Researcher: How does a small helical binder hold on to an exposed helix whose greasy face is edged with lysines, with more nonpolar surface on the strands and loops beside it? The target is a pyridoxamine 5'-phosphate oxidase N-terminal domain-containing protein from Microbacteriaceae.

Target sequence: MSTSPLSALAAESYVLLTTFRQSGEAVSTPVWIAESPDGQVLVTTGTSSGKVKRIRNNPRIELVACDARGGIRGDSAPVQARAEIVSDADTRVVTDAALKAKYGIQFTAIRLANKFGSKKSGSVALRLSAVTVDEGARQPAGS

Starting binder: SSEEARRRAAERIALELLALRVFAFGVPETPEEFREIVRRARESIDEEVEDPEERRELREAFEALERILEELLQ

Predicted structure:
């Protein structure tokens, strides 16, 4: 019955999502996060964002709870994870529903504002999963 | 009052949207561009949002954000 580290993070208002350049340089940004009813841990981000480019090259990420400005609470330990870029319609519906349920009209406001940003604006879902200790296997639940 | 509570909620949402602009969704190139984006989003509410209560809450939040942005541009 214990909550996994990713599920615990999905309950936080914000998490600092760290992605990595090809050089290994870390880039960290605060994001919204939600867990769907079927247990998927999901983030939405812009299709043309640097996060998406970096994840395509290196799907390894780190997460830690933060405030809206990216300030880390001192009692939080970073969680290692992997991100999958998912653009199918069913996952986008699930992601939007989970974020809407958690953030309410704030989510709707950001969706409306994003429609009028750059011509490359649009969103994709990131589905997050635990890092396995073996390259070919998922990490056991409870880590 | 309920009007005061609603106004404070709209201001909280507006400040959160301003913070998230910097970190989550990319930065418009200028404050004027961001103000224009917010104005267009507000004007789209009736077309994009069906629930009347949600329409009102969003309008108030965007109007609060527009006021904040106008003050920053002075």
């Amino acid at each position: 019955m214990s909550t996994s580290p990713l599920s615990a993070l999905a309950a936080e208002s914000y998490v600092l999502l760290t992605t990595f350049r090809q050089s290994g340089e870390a880039v960290s940004t605060p994001v919204w996060i939600a867990e769907s009813p079927d247990g998927q841990v999901l983030v939405t981000t812009g299709t043309s964002s640097g996060k998406v480019k970096r994840i395509r090259n290196n799907p390894r990420i780190e997460l830690v709870a933060c405030d809206a400005r990216g300030g880390i609470r001192g009692d939080s330990a970073p969680v290692q994870a992997r991100a999958e870029i998912v653009s199918d319609a069913d996952t986008r519906v699930v992601t939007d529903a989970a974020l809407k349920a958690k953030y309410g009209i704030q989510f709707t406001a950001i969706r409306l504002a994003n429609k009028f940003g750059s011509k490359k604006s649009g969103s994709v879902a990131l589905r997050l999963s635990a890092v396995t200790v073996d390259e070919g296997a998922r990490q056991p639940a409870g880590s | 009052s309920s009007e005061e509570a609603r106004r404070r909620a709209a201001e909280r949402i507006a400040l959160e949207l301003l913070a998230l602009r910097v970190f989550a969704f990319g930065v418009p190139e200028t404050p004027e561009e961001f103000r224009e984006i917010v104005r267009r989003a507000r004007e789209s509410i009736d077309e994009e949002v069906e629930d009347p209560e949600e329409r009102r809450e969003l309008r108030e939040a965007f109007e609060a954000l527009e006021r904040i942005l106008e003050e920053l541009l002075q």

Modeller: Every structure and binding verdict here comes from computation, not experiment. The binder's three helices lie against the target's helical stretch from K100 to G117, while the end of helix 1 reaches target Y14, P30 and W32. Each mutant is compared with the baseline, the best design so far.

Researcher: With R40F and F62A in the binder, would the complex be more or less stable?

Modeller: Far less stable, by prediction, with no reliable pose. Binder R40 in helix 2 rests on target F116, and F62 in helix 3 covers A109 and L112. Losing that ring may leave a hollow, but either swap could be responsible.

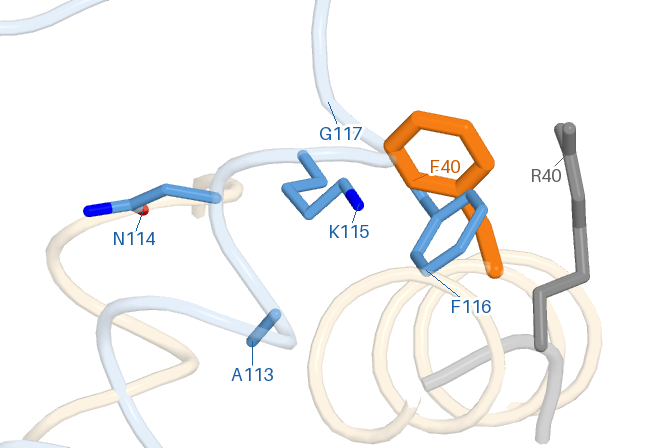
R40F overlaid on the earlier pose near target F116 and G117, with the old side chain gray, the new one orange and target residues blue. Each close-up shows one of several predicted models, with close polar atoms joined by dashes; the text follows the consensus of the predictions, so the two can differ.

Researcher: Is the R40I, E48Y mutant predicted to bind more strongly?

Modeller: No, more weakly. I40 still meets target F116. Further along helix 2, Y48 keeps the L112 contact but only leans on target K115, where glutamate forms a salt bridge. The lost charge pairing may contribute.

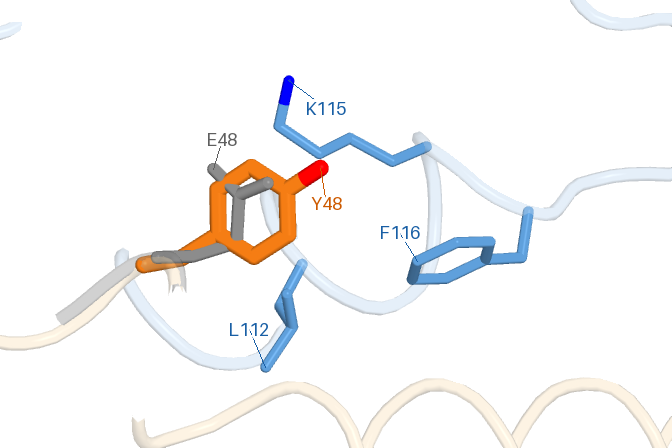
E48Y beside target L112, K115 and F116.

Researcher: Do L20I and E54W weaken or strengthen the grip?

Modeller: They greatly weaken the predicted grip, and the binder's placement becomes uncertain. L20 in helix 1 nestles among target Y14, W32 and I110, while E54 in helix 3 pairs with K100 and hydrogen-bonds to T108. Isoleucine's branching or tryptophan's bulk may fit poorly.

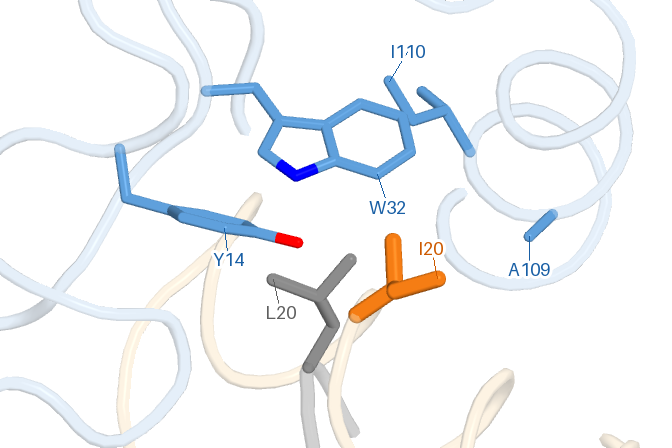
L20I among target Y14, W32, A109 and I110.

Researcher: Does the A24L, G26P mutant outperform the baseline?

Modeller: Yes, in the prediction, and it becomes the baseline. Both sit in the loop after helix 1. Alanine only grazes target T45 and K51, whereas leucine packs against I110 and A113. P26 brushes S118, where glycine has no lasting contact. Added nonpolar burial and a stiffer loop could each help.

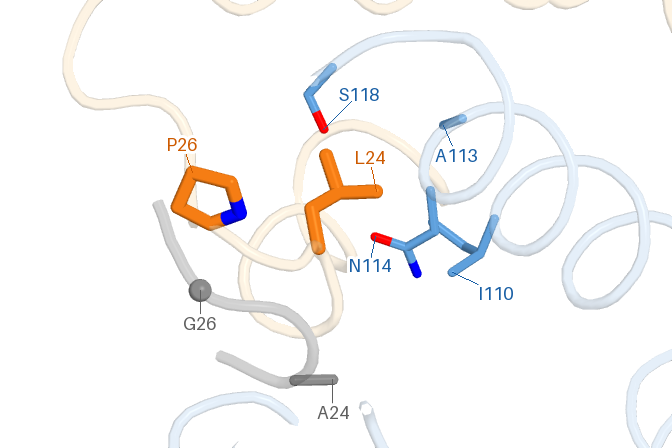
A24L and G26P near target I110, A113, N114 and S118, with the old binder overlaid on the new pose.

Researcher: After L24H and A41F, does binding go down?

Modeller: Yes, steeply in the model, which finds no dependable pose. Histidine brings polarity to the greasy I110 and A113 patch. A41 in helix 2 sits close against target L112 and A113, probably leaving little room for a ring.

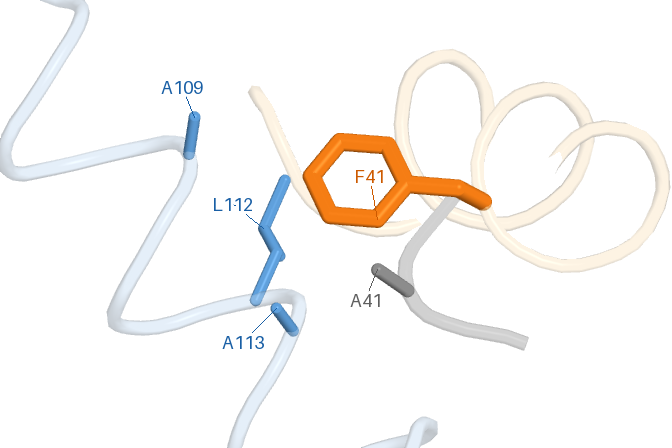
A41F against target A109, L112 and A113.

Researcher: What would you anticipate from L24E and P26V?

Modeller: A predicted decline, with a shifted pose. E24 leaves target I110 and A113 and makes a backbone hydrogen bond with G46, while V26 settles on A113 and N114. Binder F23 loses Y14 and P30. The loop may be rearranging to keep a charge off nonpolar surface.

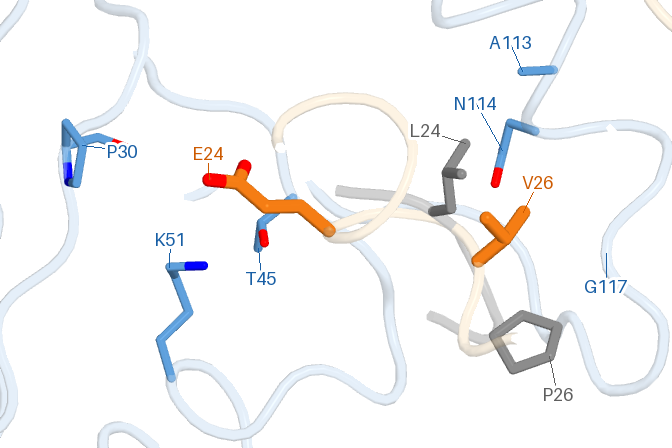
L24E and P26V near target T45, A113 and N114, with the old binder overlaid on the new pose.

Researcher: Would A41D and L58F make the complex more or less stable?

Modeller: Much less stable, computationally, with no convincing arrangement. Aspartate puts a charge against target L112 and A113. L58 in helix 3 fits among I105, T108 and A109, where phenylalanine may be too bulky.

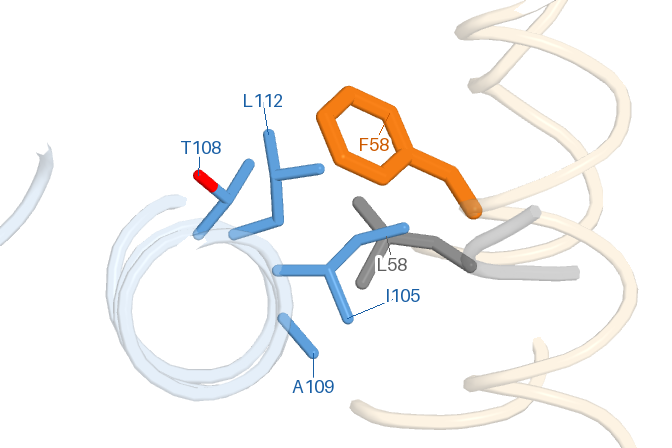
L58F facing target I105, T108, A109 and L112.

Researcher: Is the F25Y, E54P mutant predicted to bind more strongly?

Modeller: No, it appears comparable, so the baseline stands. In the loop, Y25 keeps phenylalanine's contacts with target T45, G46 and N114 and adds a backbone hydrogen bond involving S118. P54 gives up the K100 and T108 bonds, and binder E48 loses its K115 bridge. Either those polar links matter little or tyrosine compensates.

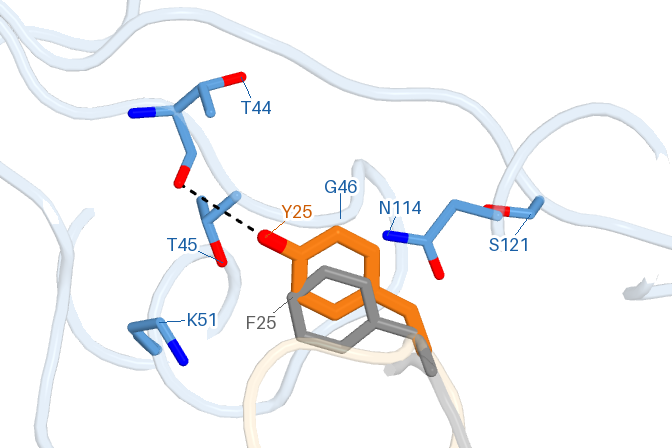
F25Y beside target T45, G46 and N114.

Researcher: What do F23R and V49A do to the grip?

Modeller: They are predicted to weaken it greatly. F23, ending helix 1, packs against target Y14, P30, V31 and W32. Arginine hydrogen-bonds to P30's backbone but loses Y14 and the backbone bond to N114. Loop residue V49 only skims T108 and L112, and alanine drifts clear, so the missing ring is the likelier cause.

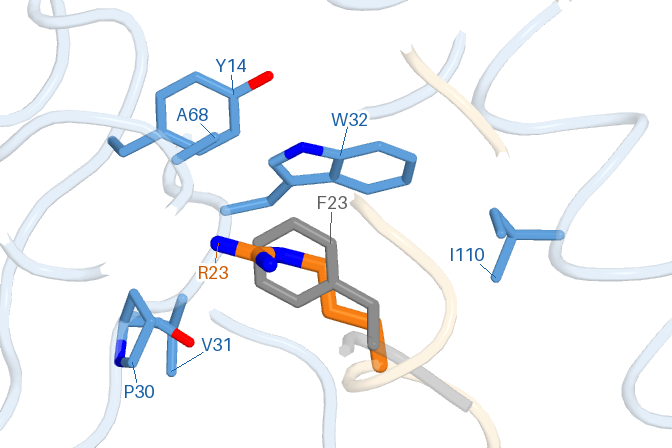
F23R among target Y14, P30, V31 and W32.

Researcher: Does the F25H, L58G mutant outperform the baseline?

Modeller: No, it is modelled as far worse, without a settled pose. Histidine offers target T45, G46 and N114 a smaller, more polar ring. Glycine removes the side chain covering I105, T108 and A109, and may also loosen helix 3.

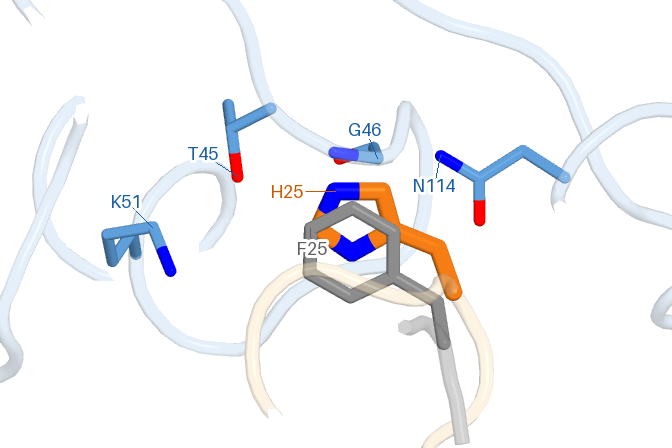
F25H near target T45, G46 and N114.

Researcher: Does binding drop after I37T and F62A?

Modeller: Yes, predicted binding drops sharply, and no trustworthy pose emerges. I37 in helix 2 covers target A113 and G117, and F62 covers A109. Both swaps remove nonpolar bulk. F62A appears in another heavy loss, which makes it suspect, though it is never tested alone.

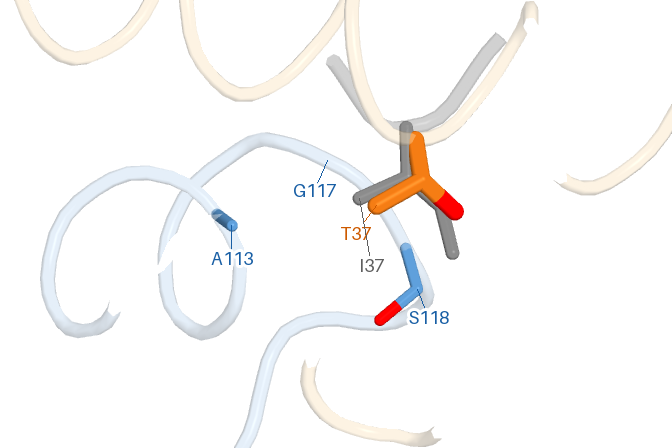
I37T overlaid on the earlier pose, near target A113, G117 and S118.

Researcher: What would you expect from L17V and L24F?

Modeller: A decline, according to the prediction. In helix 1, L17 spans target A109 and I110, but the shorter valine reaches only I110. F24 keeps I110 and trades A113 for W32. Either change in packing could carry the cost.

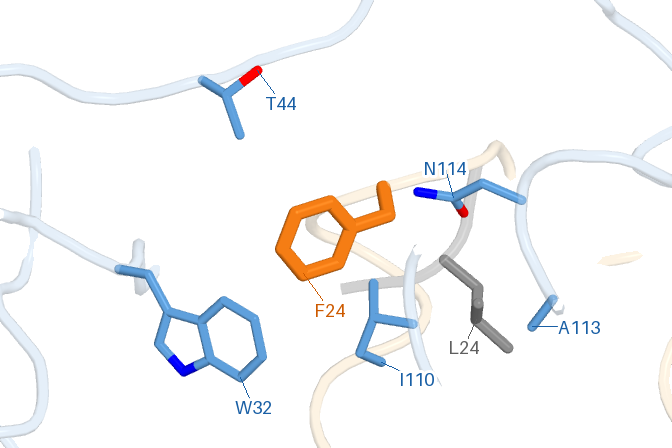
L24F near target W32, I110 and A113.

Researcher: With L17I and L20Y, is the complex more or less stable?

Modeller: Less stable, as modelled. I17 keeps only target A109, and Y20 exchanges Q106 and I110 for P30. Both positions thus let go of I110, suggesting that leucine's shape suits this surface better.

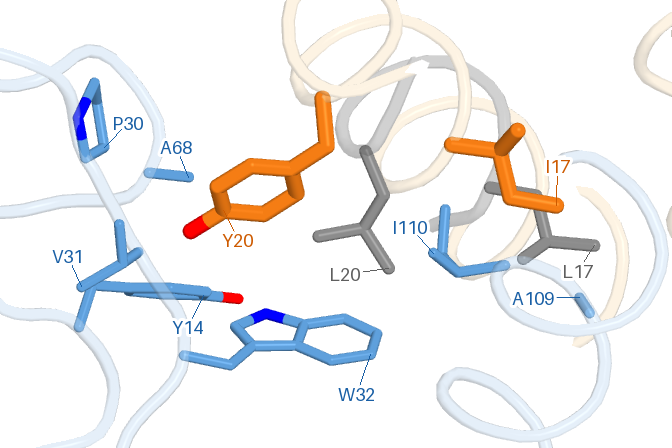
L20Y and L17I around target Y14, P30, W32, A109 and I110.

Researcher: Is the L20M, E54Q mutant predicted to bind more strongly?

Modeller: No, more weakly. Methionine holds target W32 and Q106 but loses Y14 and I110, and neutral Q54 hardly reaches K100 or I105. Since the E54P mutant sheds the same salt bridge and stays level, I lean toward position 20 as the cause.

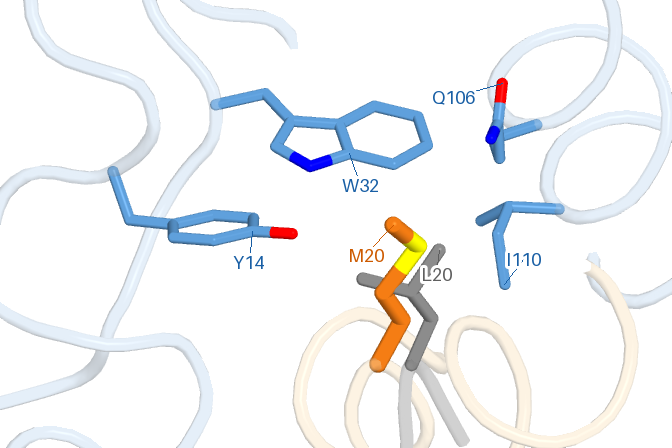
L20M among target Y14, W32, Q106 and I110.

Researcher: Do E16K and L24F weaken or strengthen the grip?

Modeller: They strengthen the predicted grip, and both enter the baseline. K16 in helix 1 lies against target Q106, where glutamate makes a hydrogen bond. F24 covers I110 and A113 as leucine does, with a broader face. The contacts don't clearly explain the gain or assign credit. They do show that F24 can fit, which casts suspicion on L17V in the earlier pairing.

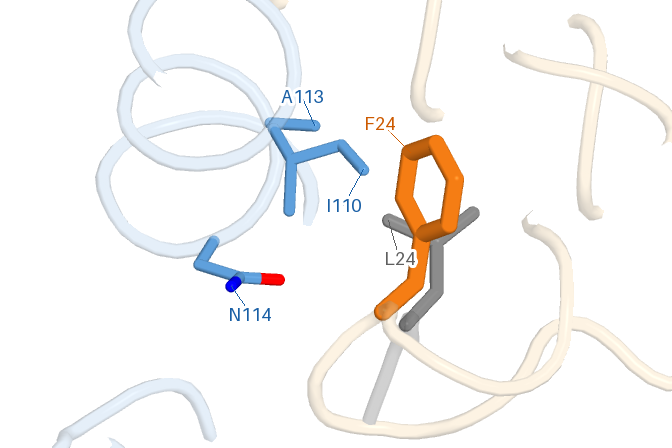
L24F against target I110, A113 and N114.

Researcher: Does the L20R, E57Q mutant outperform that baseline?

Modeller: No, it falls far behind in the prediction. Arginine hydrogen-bonds to target Y14 but abandons I110, while Q57 in helix 3 keeps glutamate's contact with I105. A charge replacing nonpolar packing at 20 seems the likelier problem.

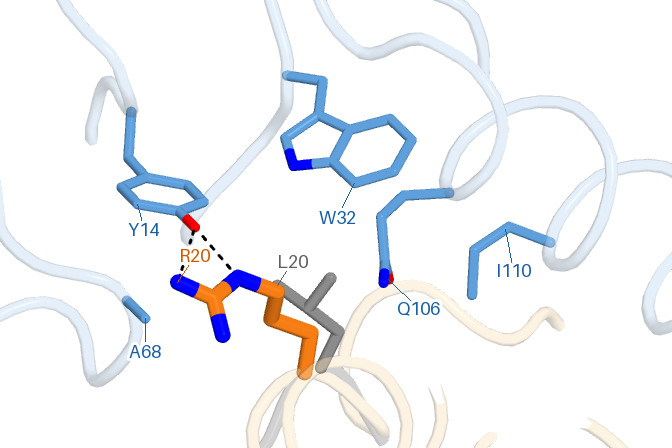
R20 from the L20R swap, near target Y14, W32 and I110.

Researcher: After A19L and F62Y, does binding go down?

Modeller: Yes, it is predicted to fall a long way. L19 in helix 1 reaches target R69, where alanine makes no stable contact, and Y62 adds a hydrogen bond to A109's backbone. However, binder F23 loses Y14 and R40 loses its bond to G117's backbone. The new contacts may come at the expense of the overall fit.

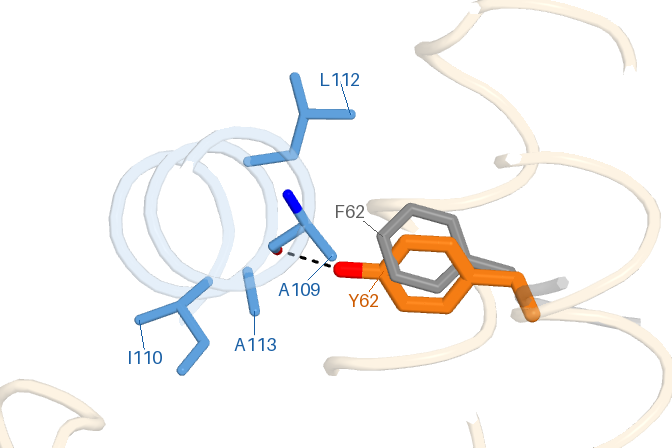
F62Y beside target A109, L112 and A113.

Researcher: Which design comes out best, and what does this target want?

Modeller: The best carries E16K, A24F and G26P relative to the start. It has a confidently modelled interface and is predicted to bind far better.

Final binder: SSEEARRRAAERIALKLLALRVFFFPVPETPEEFREIVRRARESIDEEVEDPEERRELREAFEALERILEELLQ

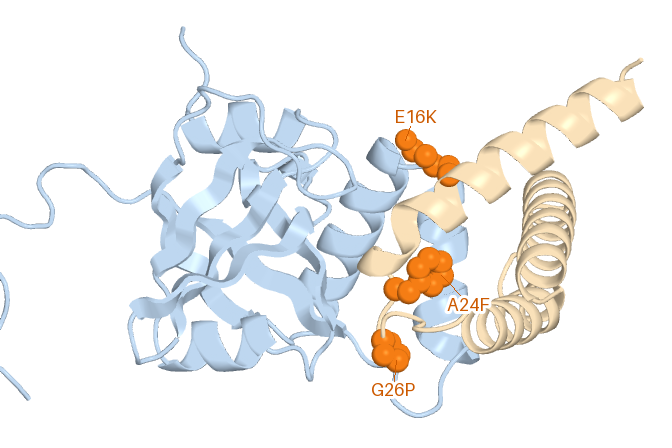
The final complex, with the target pale blue, the binder pale orange and side chains that differ from the start as orange spheres.

Modeller: The predictions favor close nonpolar coverage of target I105, A109, I110, L112 and A113. That means binder leucines at 17, 20 and 58, isoleucine at 37, phenylalanine at 62 and a small alanine at 41. They also favor F23 against the target's Y14, P30 and W32 patch, leucine or phenylalanine at 24 with proline at 26, and phenylalanine or tyrosine at 25.

At the rim, K16 accompanies a predicted gain, while the salt bridges from E48 and E54 look more negotiable. Avoid charges at 20, 23, 24 and 41, bulk at 41, and shrinking or reshaping the nonpolar anchors, even for an extra hydrogen bond. Because the swaps come in pairs, each single-position preference remains an inference.